A nanobody against a bacterial DNA polymerase beta domain protein

The starting design is a 121-residue nanobody, modelled against a region of a bacterial DNA polymerase beta domain protein. It sits on the target mainly through its CDR2 and CDR3 loops.

Target sequence: MKREQIVQILRQYKHEVEKEHGISKMGIFGSVARNESTQASDIDVFVEMIKPDLFALAGIKNDLESKFKKSVDVVLYGKYTNNFLKQRIDRDALYV

Starting design: QVQLVESGGGVVQPGRSLRLSCAASGFTFSDAQVGWYRQAPGKQRELVASIFGDEGYANYADSVKGRFTISRDNSKNTMYLQMNSLKPEDTAVYYCAKLDLYVGRFSSAYWGQGTQVTVSS

Folding the sequences together gives this model.
């Protein structure tokens, strides 16, 4: 699956669930965002929520793995995220 | 070195209450996201409740909503789980955890040794 396909699917997904989960930002980072992914690469997704909720985050991971048929890593981005991880996300981020 | 020590487990009848405590050390507790997991025999460990930062955003598994309350006392480096209206299904080893905000195949959390809760007549 190409980066552009991943972005389109993620954009549609965000519209479907953003009110339910209070999502303010969503995007990809890591090797897919840099267009350096392989068939074995995970899809790295970041999410910012108005109220942080790890249960919702787990649901998002499951939904996206079903849609992409690939392993998805989901990171909660915001006030509670350590600065090293924020910098890694900020360098690569493609927002949807 | 991160250390998390649970206490307060026991054997109780259905409908009774227990309060679990978690003493934390080796990290800045007030900056950390913390929570409770449980593991029943033969089952995978599951997140029961979490509490975020000084704002106190608490979240619960559907199976415990309205019965369990997570709280923290940052001045004592301690987290609590108040468990009311206990059911046999709540029987498990309960672990306190320092949470990882990265959910994936290599997610990690730091765990205590656990405290047994048994709910039976």
């Amino acid at each position: 699956m190409k980066r552009e396909q991943i972005v389109q699917i993620l954009r549609q997904y965000k519209h479907e669930v953003e009110k339910e989960h209070g999502i303010s930002k969503m995007g990809i980072f890591g090797s897919v965002a840099r267009n350096e992914s392989t068939q074995a690469s995970d899809i790295d997704v970041f999410v910012e929520m108005i109220k942080p909720d790890l249960f919702a985050l787990a649901g998002i991971k499951n939904d996206l793995e079903s849609k992409f048929k690939k392993s998805v890593d989901v990171v909660l981005y915001g006030k509670y995220t350590n600065n090293f991880l924020k910098q890694r996300i900020d360098r690569d981020a493609l927002y949807v | 070195q991160v250390q998390l020590v649970e206490s307060g487990g026991g054997v109780v009848q259905p409908g009774r209450s227990l309060r679990l405590s978690c003493a934390a050390s080796g990290f800045t507790f007030s900056d950390a996201q913390v929570g409770w997991y449980r593991q029943a025999p033969g089952k995978q460990r599951e997140l029961v409740a979490s509490i975020f930062g000084d704002e106190g955003y608490a979240n619960y598994a559907d199976s415990v909503k309205g019965r369990f309350t997570i709280s923290r006392d940052n001045s004592k480096n301690t987290m609590y789980l108040q468990m009311n209206s206990l059911k046999p299904e709540d029987t498990a080893v309960y672990y306190c955890a320092k949470l990882d905000l990265y959910v994936g195949r290599f997610s990690s959390a730091y765990w205590g040794q656990g405290t047994q809760v048994t709910v039976s007549s």

Numbering runs sequentially along each chain, without an antibody scheme. CDR2 meets the target's Lys51, Pro52, Lys79 and Tyr80, CDR3 follows the target strand from Asp73 to Leu76, and the framework rests against target Phe55. All structures and outcomes here are computed rather than measured, with each swap's effect inferred from a predicted interface. Swaps are always in the binder, and each mutant is built from and compared with the running best, initially the starting design.

Mutant 1. Does binding strengthen with isoleucine in place of Leu99, serine in place of Tyr102 and glycine in place of Val103? On the target, Leu99 touches Leu54, Tyr102 meets Asp73 and Val75, and Val103 meets Leu57, Lys61 and the Val74 backbone. Prediction: No, binding gets weaker. No reliable pose emerges, perhaps because two contacting side chains shrink at once.

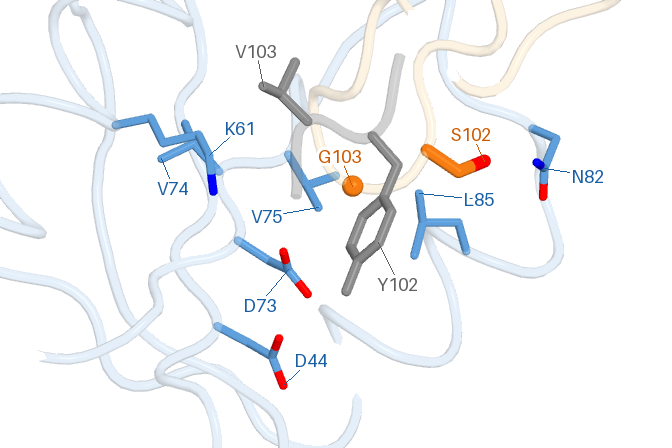
Ser102 and Gly103 swaps near target Asp73, Val74 and Val75, with old side chains gray, new ones orange and target residues blue. These views use one predicted model apiece and draw its polar contacts as dashes; the description keeps to bonds found in a majority of the models.

Mutant 2. What consequence does phenylalanine in place of Tyr57 have? The tyrosine lies against target Lys51 and Pro52. Prediction: Essentially none; binding is about the same. Both contacts persist, suggesting that the hydroxyl matters little. The running best keeps tyrosine.

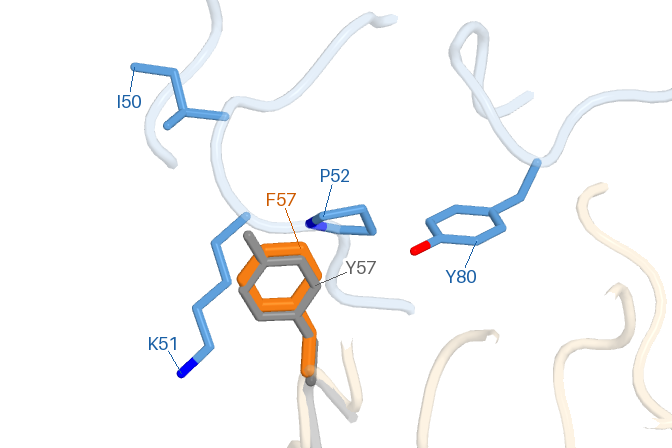
Phenylalanine in place of Tyr57, beside target Lys51 and Pro52.

Mutant 3. How does valine in place of Phe52 affect affinity? The ring touches target Pro52, Leu54, Leu76 and Tyr80. Prediction: Affinity increases, and this becomes the running best. Valine keeps only the Pro52 and Leu54 contacts, so a compact aliphatic group may fit this hydrophobic patch more comfortably.

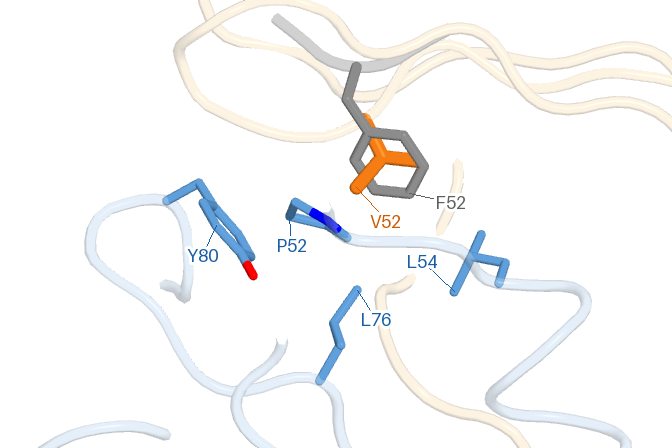
Valine in place of Phe52, among target Pro52, Leu54, Leu76 and Tyr80.

Mutant 4. Do glutamate in place of Asp54, glycine in place of Tyr102 and asparagine in place of Arg105 strengthen binding? On the target, Asp54 pairs with Lys79, Tyr102 touches Asp73 and Val75, and Arg105 engages Asp42 and Asp73. Prediction: Yes, and all three carry forward. The pose shifts, bringing binder Gln33 against target Leu76 and Tyr80. The new residues themselves make little contact, leaving the gain unexplained.

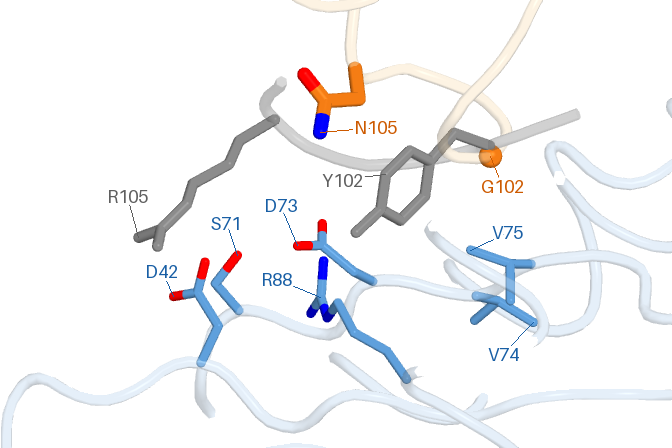
Gly102 and Asn105 swaps, with target Asp42, Asp73 and Val75.

Mutant 5. What follows from leucine in place of both Ala32 and Asn59, phenylalanine in place of Tyr57 and proline in place of Gly102? On the target, Ala32 grazes Tyr80, Asn59 touches Asp53 and Phe55, Tyr57 meets Lys51 and Pro52, and Gly102 skims Val74 and Val75. Prediction: Binding becomes much weaker. The model finds no dependable placement, and no single swap can be blamed.

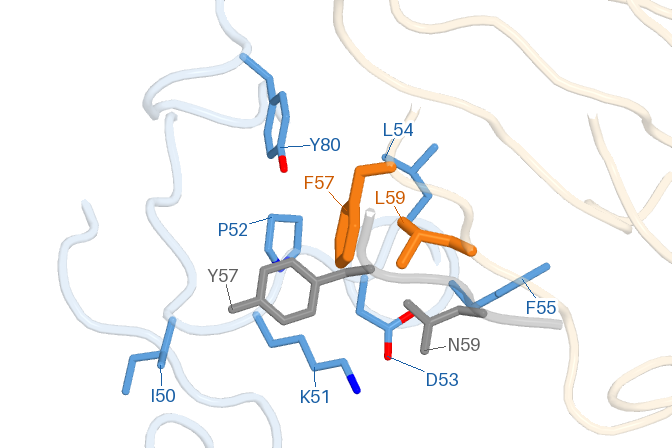
Leu59 and Phe57 swaps, with target Lys51, Pro52, Asp53 and Phe55.

Mutant 6. How does affinity respond to phenylalanine in place of Val52, aspartate in place of Gly53 and leucine in place of Val103? On the target, Val52 touches Pro52, Leu54 and Tyr80, Gly53 brushes Tyr80, and Val103 meets Leu54, Leu57 and Ala58. Prediction: Affinity falls sharply. The aspartate gains a salt bridge to target Lys79, but the pose moves and Leu103 leaves the target helix. The added bulk may be hard to accommodate.

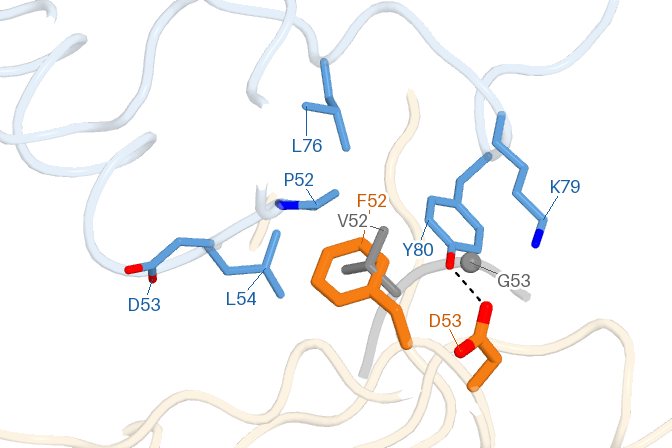
Phe52 and Asp53 swaps, with target Pro52, Lys79 and Tyr80.

Mutant 7. Is binding stronger with leucine in place of Val52 and isoleucine in place of Leu99? Val52 rests on target Pro52, Leu54 and Tyr80, while Leu99 only just reaches that same Leu54. Prediction: No, binding gets far weaker. With no trustworthy pose, contacts cannot explain why such conservative swaps cost so much.

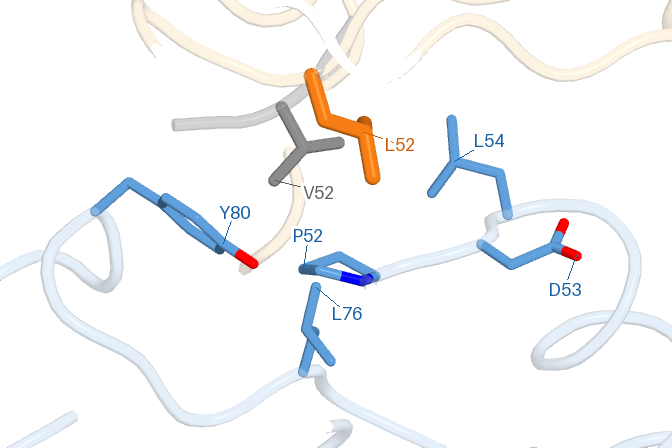
Leucine in place of Val52, near target Pro52, Leu54 and Tyr80.

Mutant 8. What happens with proline in place of both Gly104 and Phe106, and valine in place of Ser108? None of these CDR3 residues holds a steady target contact. Prediction: Binding becomes stronger, giving a new running best. In a shifted pose, Pro104 meets target Asp73, Val75 and Leu85, Pro106 meets target Leu54 and Leu57, and Val108 stays unengaged. The prolines plausibly stiffen the loop while supplying nonpolar surface, though neither is tested alone.

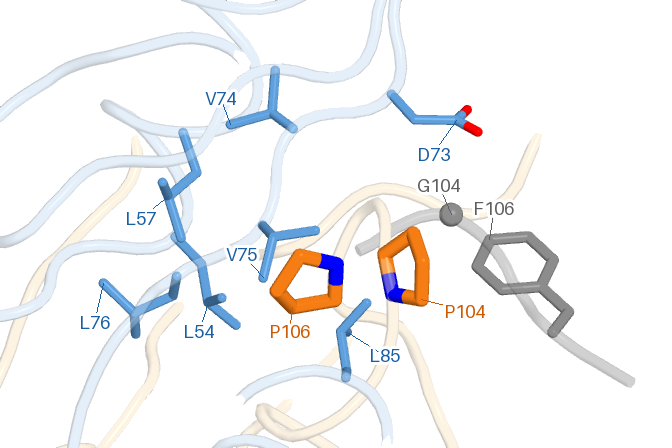
Pro104 and Pro106 swaps near target Leu54, Leu57, Val75 and Leu85, with the old binder laid onto the new pose.

Mutant 9. What is the effect on affinity of proline in place of Asp31, lysine in place of Glu54, arginine in place of Asn59 and phenylalanine in place of Leu99? Asp31 has no regular partner; on the target, Glu54 pairs with Lys79, Asn59 hydrogen-bonds to Asp53 and touches Phe55, and Leu99 meets Leu54. Prediction: Affinity decreases greatly. Arg59 gains a salt bridge to target Asp53, but Lys54 and Pro106 lose their positions' contacts. Repulsion from target Lys79 and crowding around target Leu54 may contribute.

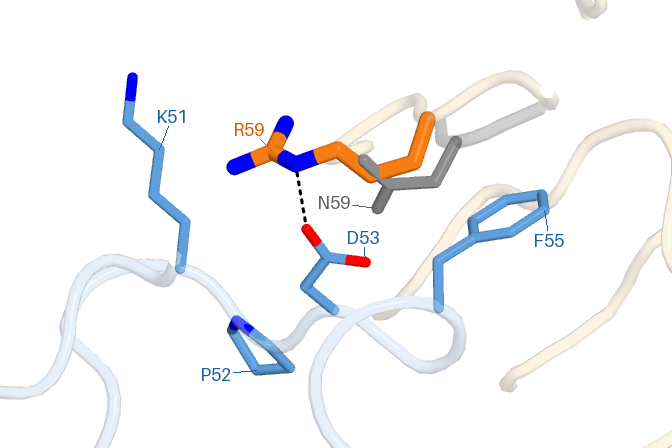
Arginine in place of Asn59, beside target Asp53 and Phe55.

Mutant 10. Does lysine in place of Val52, which nestles against target Pro52 and Leu54, strengthen binding? Prediction: No, binding gets much weaker. No convincing pose remains. The likely cost is pushing a long, charged side chain into a nonpolar patch.

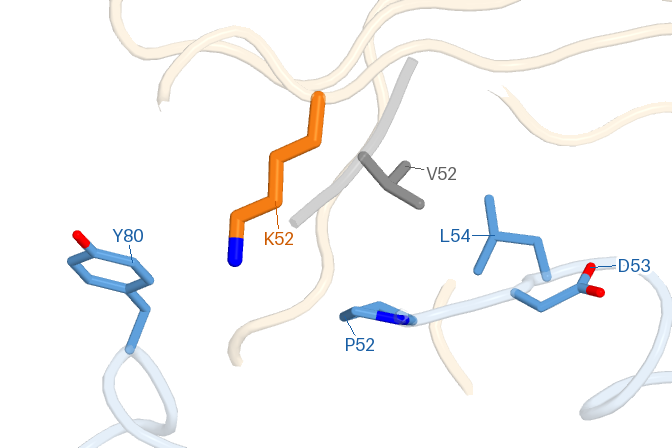
Lysine in place of Val52, near target Pro52 and Leu54.

Mutant 11. What consequence does leucine in place of Val52 have on its own, at that same contact with target Pro52 and Leu54? Prediction: Binding is about unchanged, and valine stays. Leucine keeps both partners and adds target Asp53, so the site appears to tolerate a somewhat larger aliphatic group.

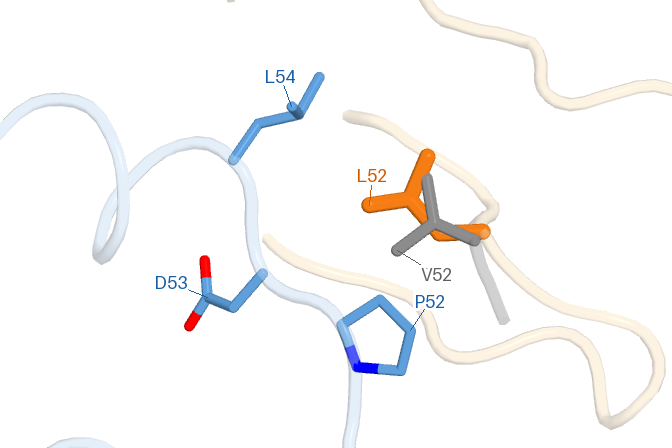
Leucine in place of Val52, with target Pro52, Asp53 and Leu54.

Mutant 12. How does affinity change with glutamate in place of Asp31, arginine in place of Glu54, valine in place of Asn59 and proline in place of Leu101? Asp31 is unengaged; on the target, Glu54 pairs with Lys79, Asn59 meets Asp53 and Phe55, and Leu101 touches Leu54, Leu76 and Tyr80. Prediction: Affinity drops steeply. The pose is uncertain, possibly because a salt bridge, a hydrogen bond and hydrophobic packing are all disturbed together.

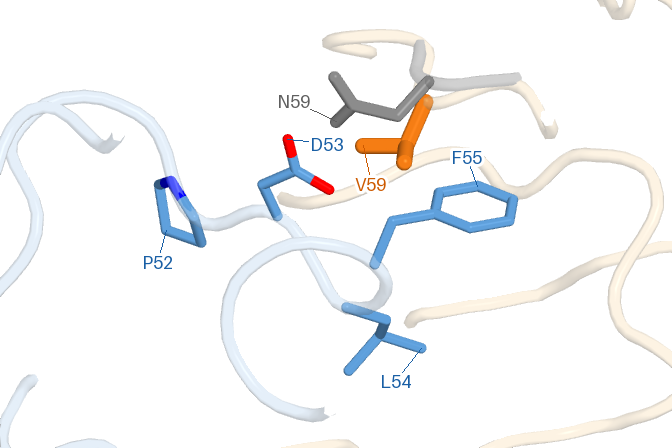
Valine in place of Asn59 near target Asp53 and Phe55, with the mutant laid onto the earlier pose.

Mutant 13. Does binding strengthen with isoleucine in place of both Phe29 and Leu99, leucine in place of Val52 and glutamine in place of Ser107? Val52 touches target Pro52 and shares target Leu54 with Leu99; the other two lack lasting contacts. Prediction: Yes, and all four join the running best. Leu52 and Ile99 keep those partners, Ile29 and Gln107 gain none, and the salt bridge to target Lys79 passes from binder Glu54 to Glu55. Contacts hardly explain the gain. The pair from mutant 7 now has a remodelled CDR3 and two companion swaps, so context seems to matter.

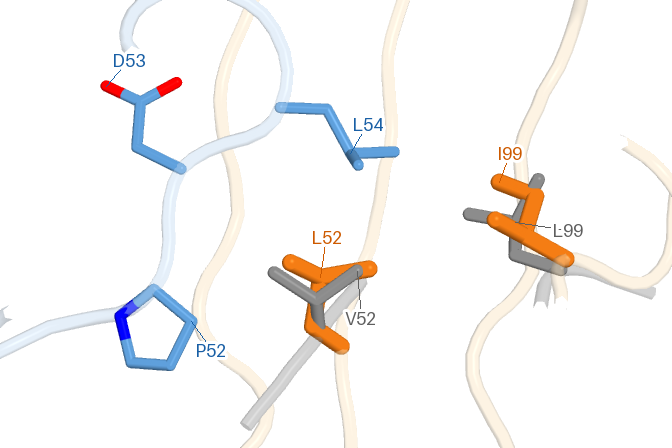
Leu52 and Ile99 swaps, with target Pro52 and Leu54.

Mutant 14. What comes of tyrosine in place of both Ala32 and Gly102, with phenylalanine in place of Leu52? Ala32 has no steady partner, Gly102 shares a backbone hydrogen bond with target Asn82, and Leu52 touches target Pro52 and Leu54. Prediction: Binding becomes far weaker. Tyr102 reaches target Leu76, Tyr80 and Thr81 but loses the backbone bond, while Phe52 trades target Leu54 for Tyr80. The rings may disrupt a close fit.

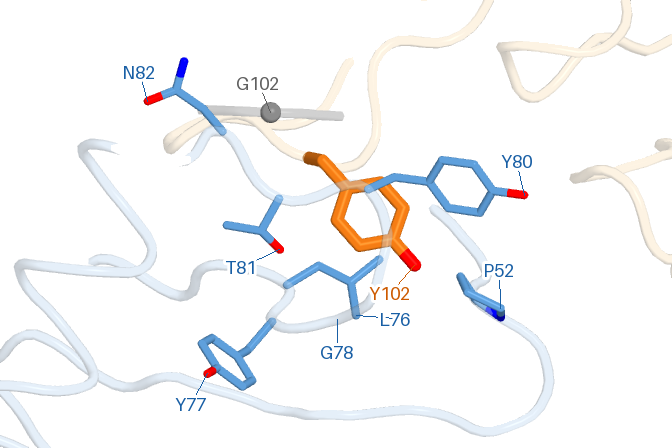
Tyrosine in place of Gly102, with target Leu76, Tyr80, Thr81 and Asn82.

Mutant 15. How do serine in place of Gln33 and glycine in place of Val103 affect affinity? Gln33 leans on target Tyr80, and Val103 by now has no stable contact. Prediction: Affinity increases, and both swaps are kept. Ser33 is unengaged, Gly103 grazes target Asn82 and Leu85, and binder Glu54 gains bonds to target Lys79 and Tyr80. Trimming may let the loops settle. Unlike in mutant 1, this glycine replaces a valine with no packing to lose.

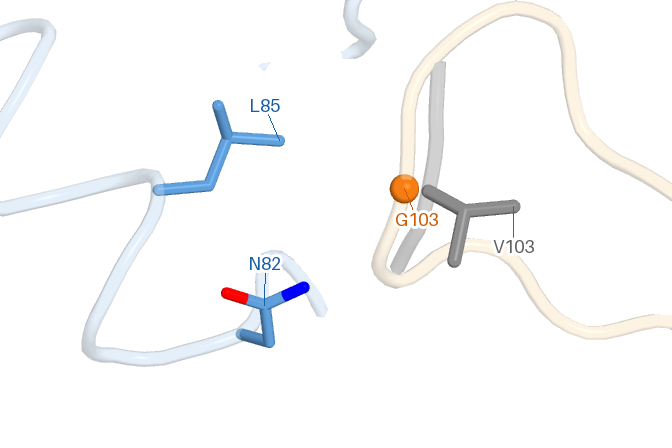
Glycine in place of Val103, near target Asn82 and Leu85.

Mutant 16. Do valine in place of Asn59 and isoleucine in place of Asn105 strengthen binding? On the target, Asn59 hydrogen-bonds to Asp53, while Asn105 touches Lys61 and hydrogen-bonds to Asp73 and the Val74 backbone. Prediction: No, binding gets much weaker. Val59 still lies against target Asp53 and Phe55, but Ile105 merely brushes target Val74. Both asparagines' hydrogen bonds vanish, which probably explains the loss.

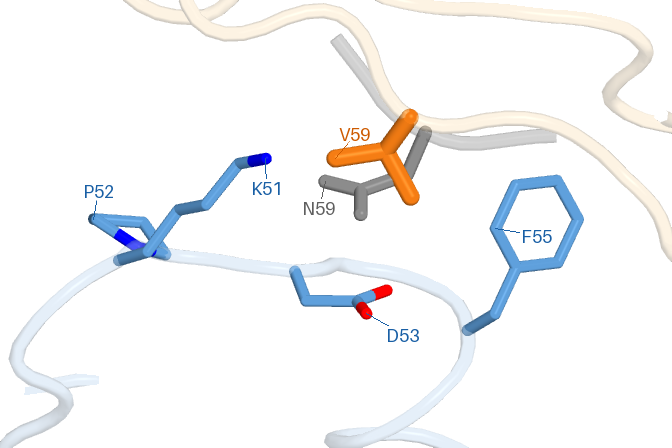
Valine in place of Asn59, beside target Asp53 and Phe55.

Mutant 17. What results from glutamate in place of Gly53 and threonine in place of Pro104? The glycine skims target Tyr80, and the proline rests on target Asp73. Prediction: Binding becomes weaker. Glu53 gains a backbone hydrogen bond with target Tyr80, and Thr104 adds target Val75, though binder Glu54 loses its own bond to that tyrosine. Glycine and proline may matter here for loop shape.

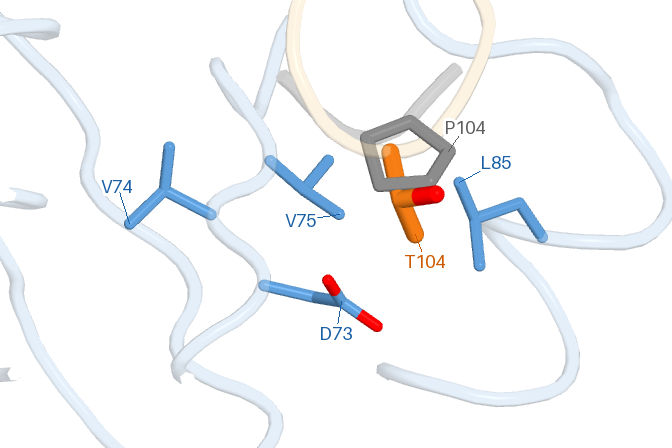
Threonine in place of Pro104, with target Asp73 and Val75.

Mutant 18. Where does affinity go with valine in place of Ala58, leucine in place of Asn59 and alanine in place of Gly103? On the target, Ala58 grazes Lys51, Asn59 hydrogen-bonds to Asp53, and Gly103 brushes Asn82 and Leu85. Prediction: Affinity decreases. Val58 gains a backbone bond to target Lys51, Ala103 disengages, and Leu59 touches target Lys51, Asp53 and Phe55 without the hydrogen bond. That missing bond is one plausible cause.

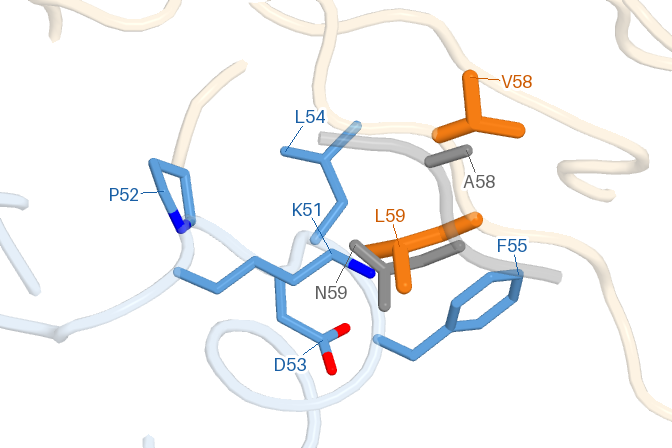
Leu59 and Val58 swaps, with target Lys51, Asp53 and Phe55.

The overall best is mutant 15, which builds on mutants 3, 4, 8 and 13. Its interface is modelled with confidence, and it is predicted to bind far better than the starting design.

Final design: QVQLVESGGGVVQPGRSLRLSCAASGFTISDASVGWYRQAPGKQRELVASILGEEGYANYADSVKGRFTISRDNSKNTMYLQMNSLKPEDTAVYYCAKIDLGGPNPQVAYWGQGTQVTVSS

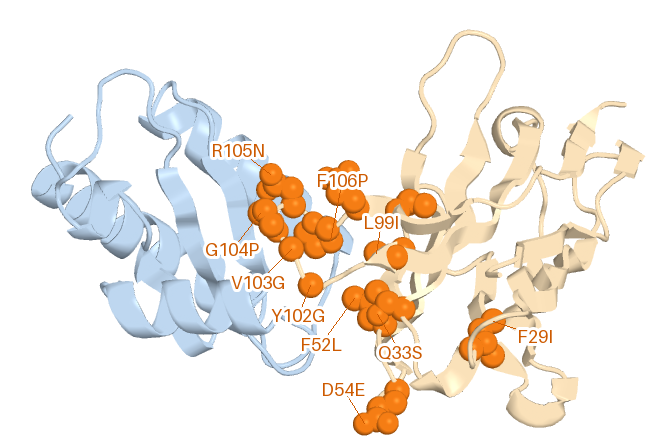
The final complex, with the target pale blue, the binder pale orange and side chains that differ from the start as orange spheres.

What, then, does this target want? The predictions favor aliphatic side chains around the target's Pro52, Leu54, Phe55 and Leu57, supplied by binder Leu47, Ala61, Ile99, Pro106 and valine or leucine at 52. Binder Leu101 covers target Tyr80, and either tyrosine or phenylalanine at 57 covers target Lys51 and Pro52.

Around that packing, they favor acidic residues at binder 54 and 55 facing target Lys79, and asparagines at 59 and 105 to hydrogen-bond with target Asp53, Asp73 and Val74. In CDR3, glycines at 102 and 103 and prolines at 104 and 106 accompany backbone bonds to target Asn82 and Val74, although this evidence comes from grouped swaps.

The predictions argue against lysine or phenylalanine at binder 52. Less directly, they disfavor positive charge at binder 54, an acidic residue in place of Gly53, and replacing either interface asparagine. Extra contacts alone do not ensure a better prediction, and swaps that fare poorly in one setting can be accepted in another.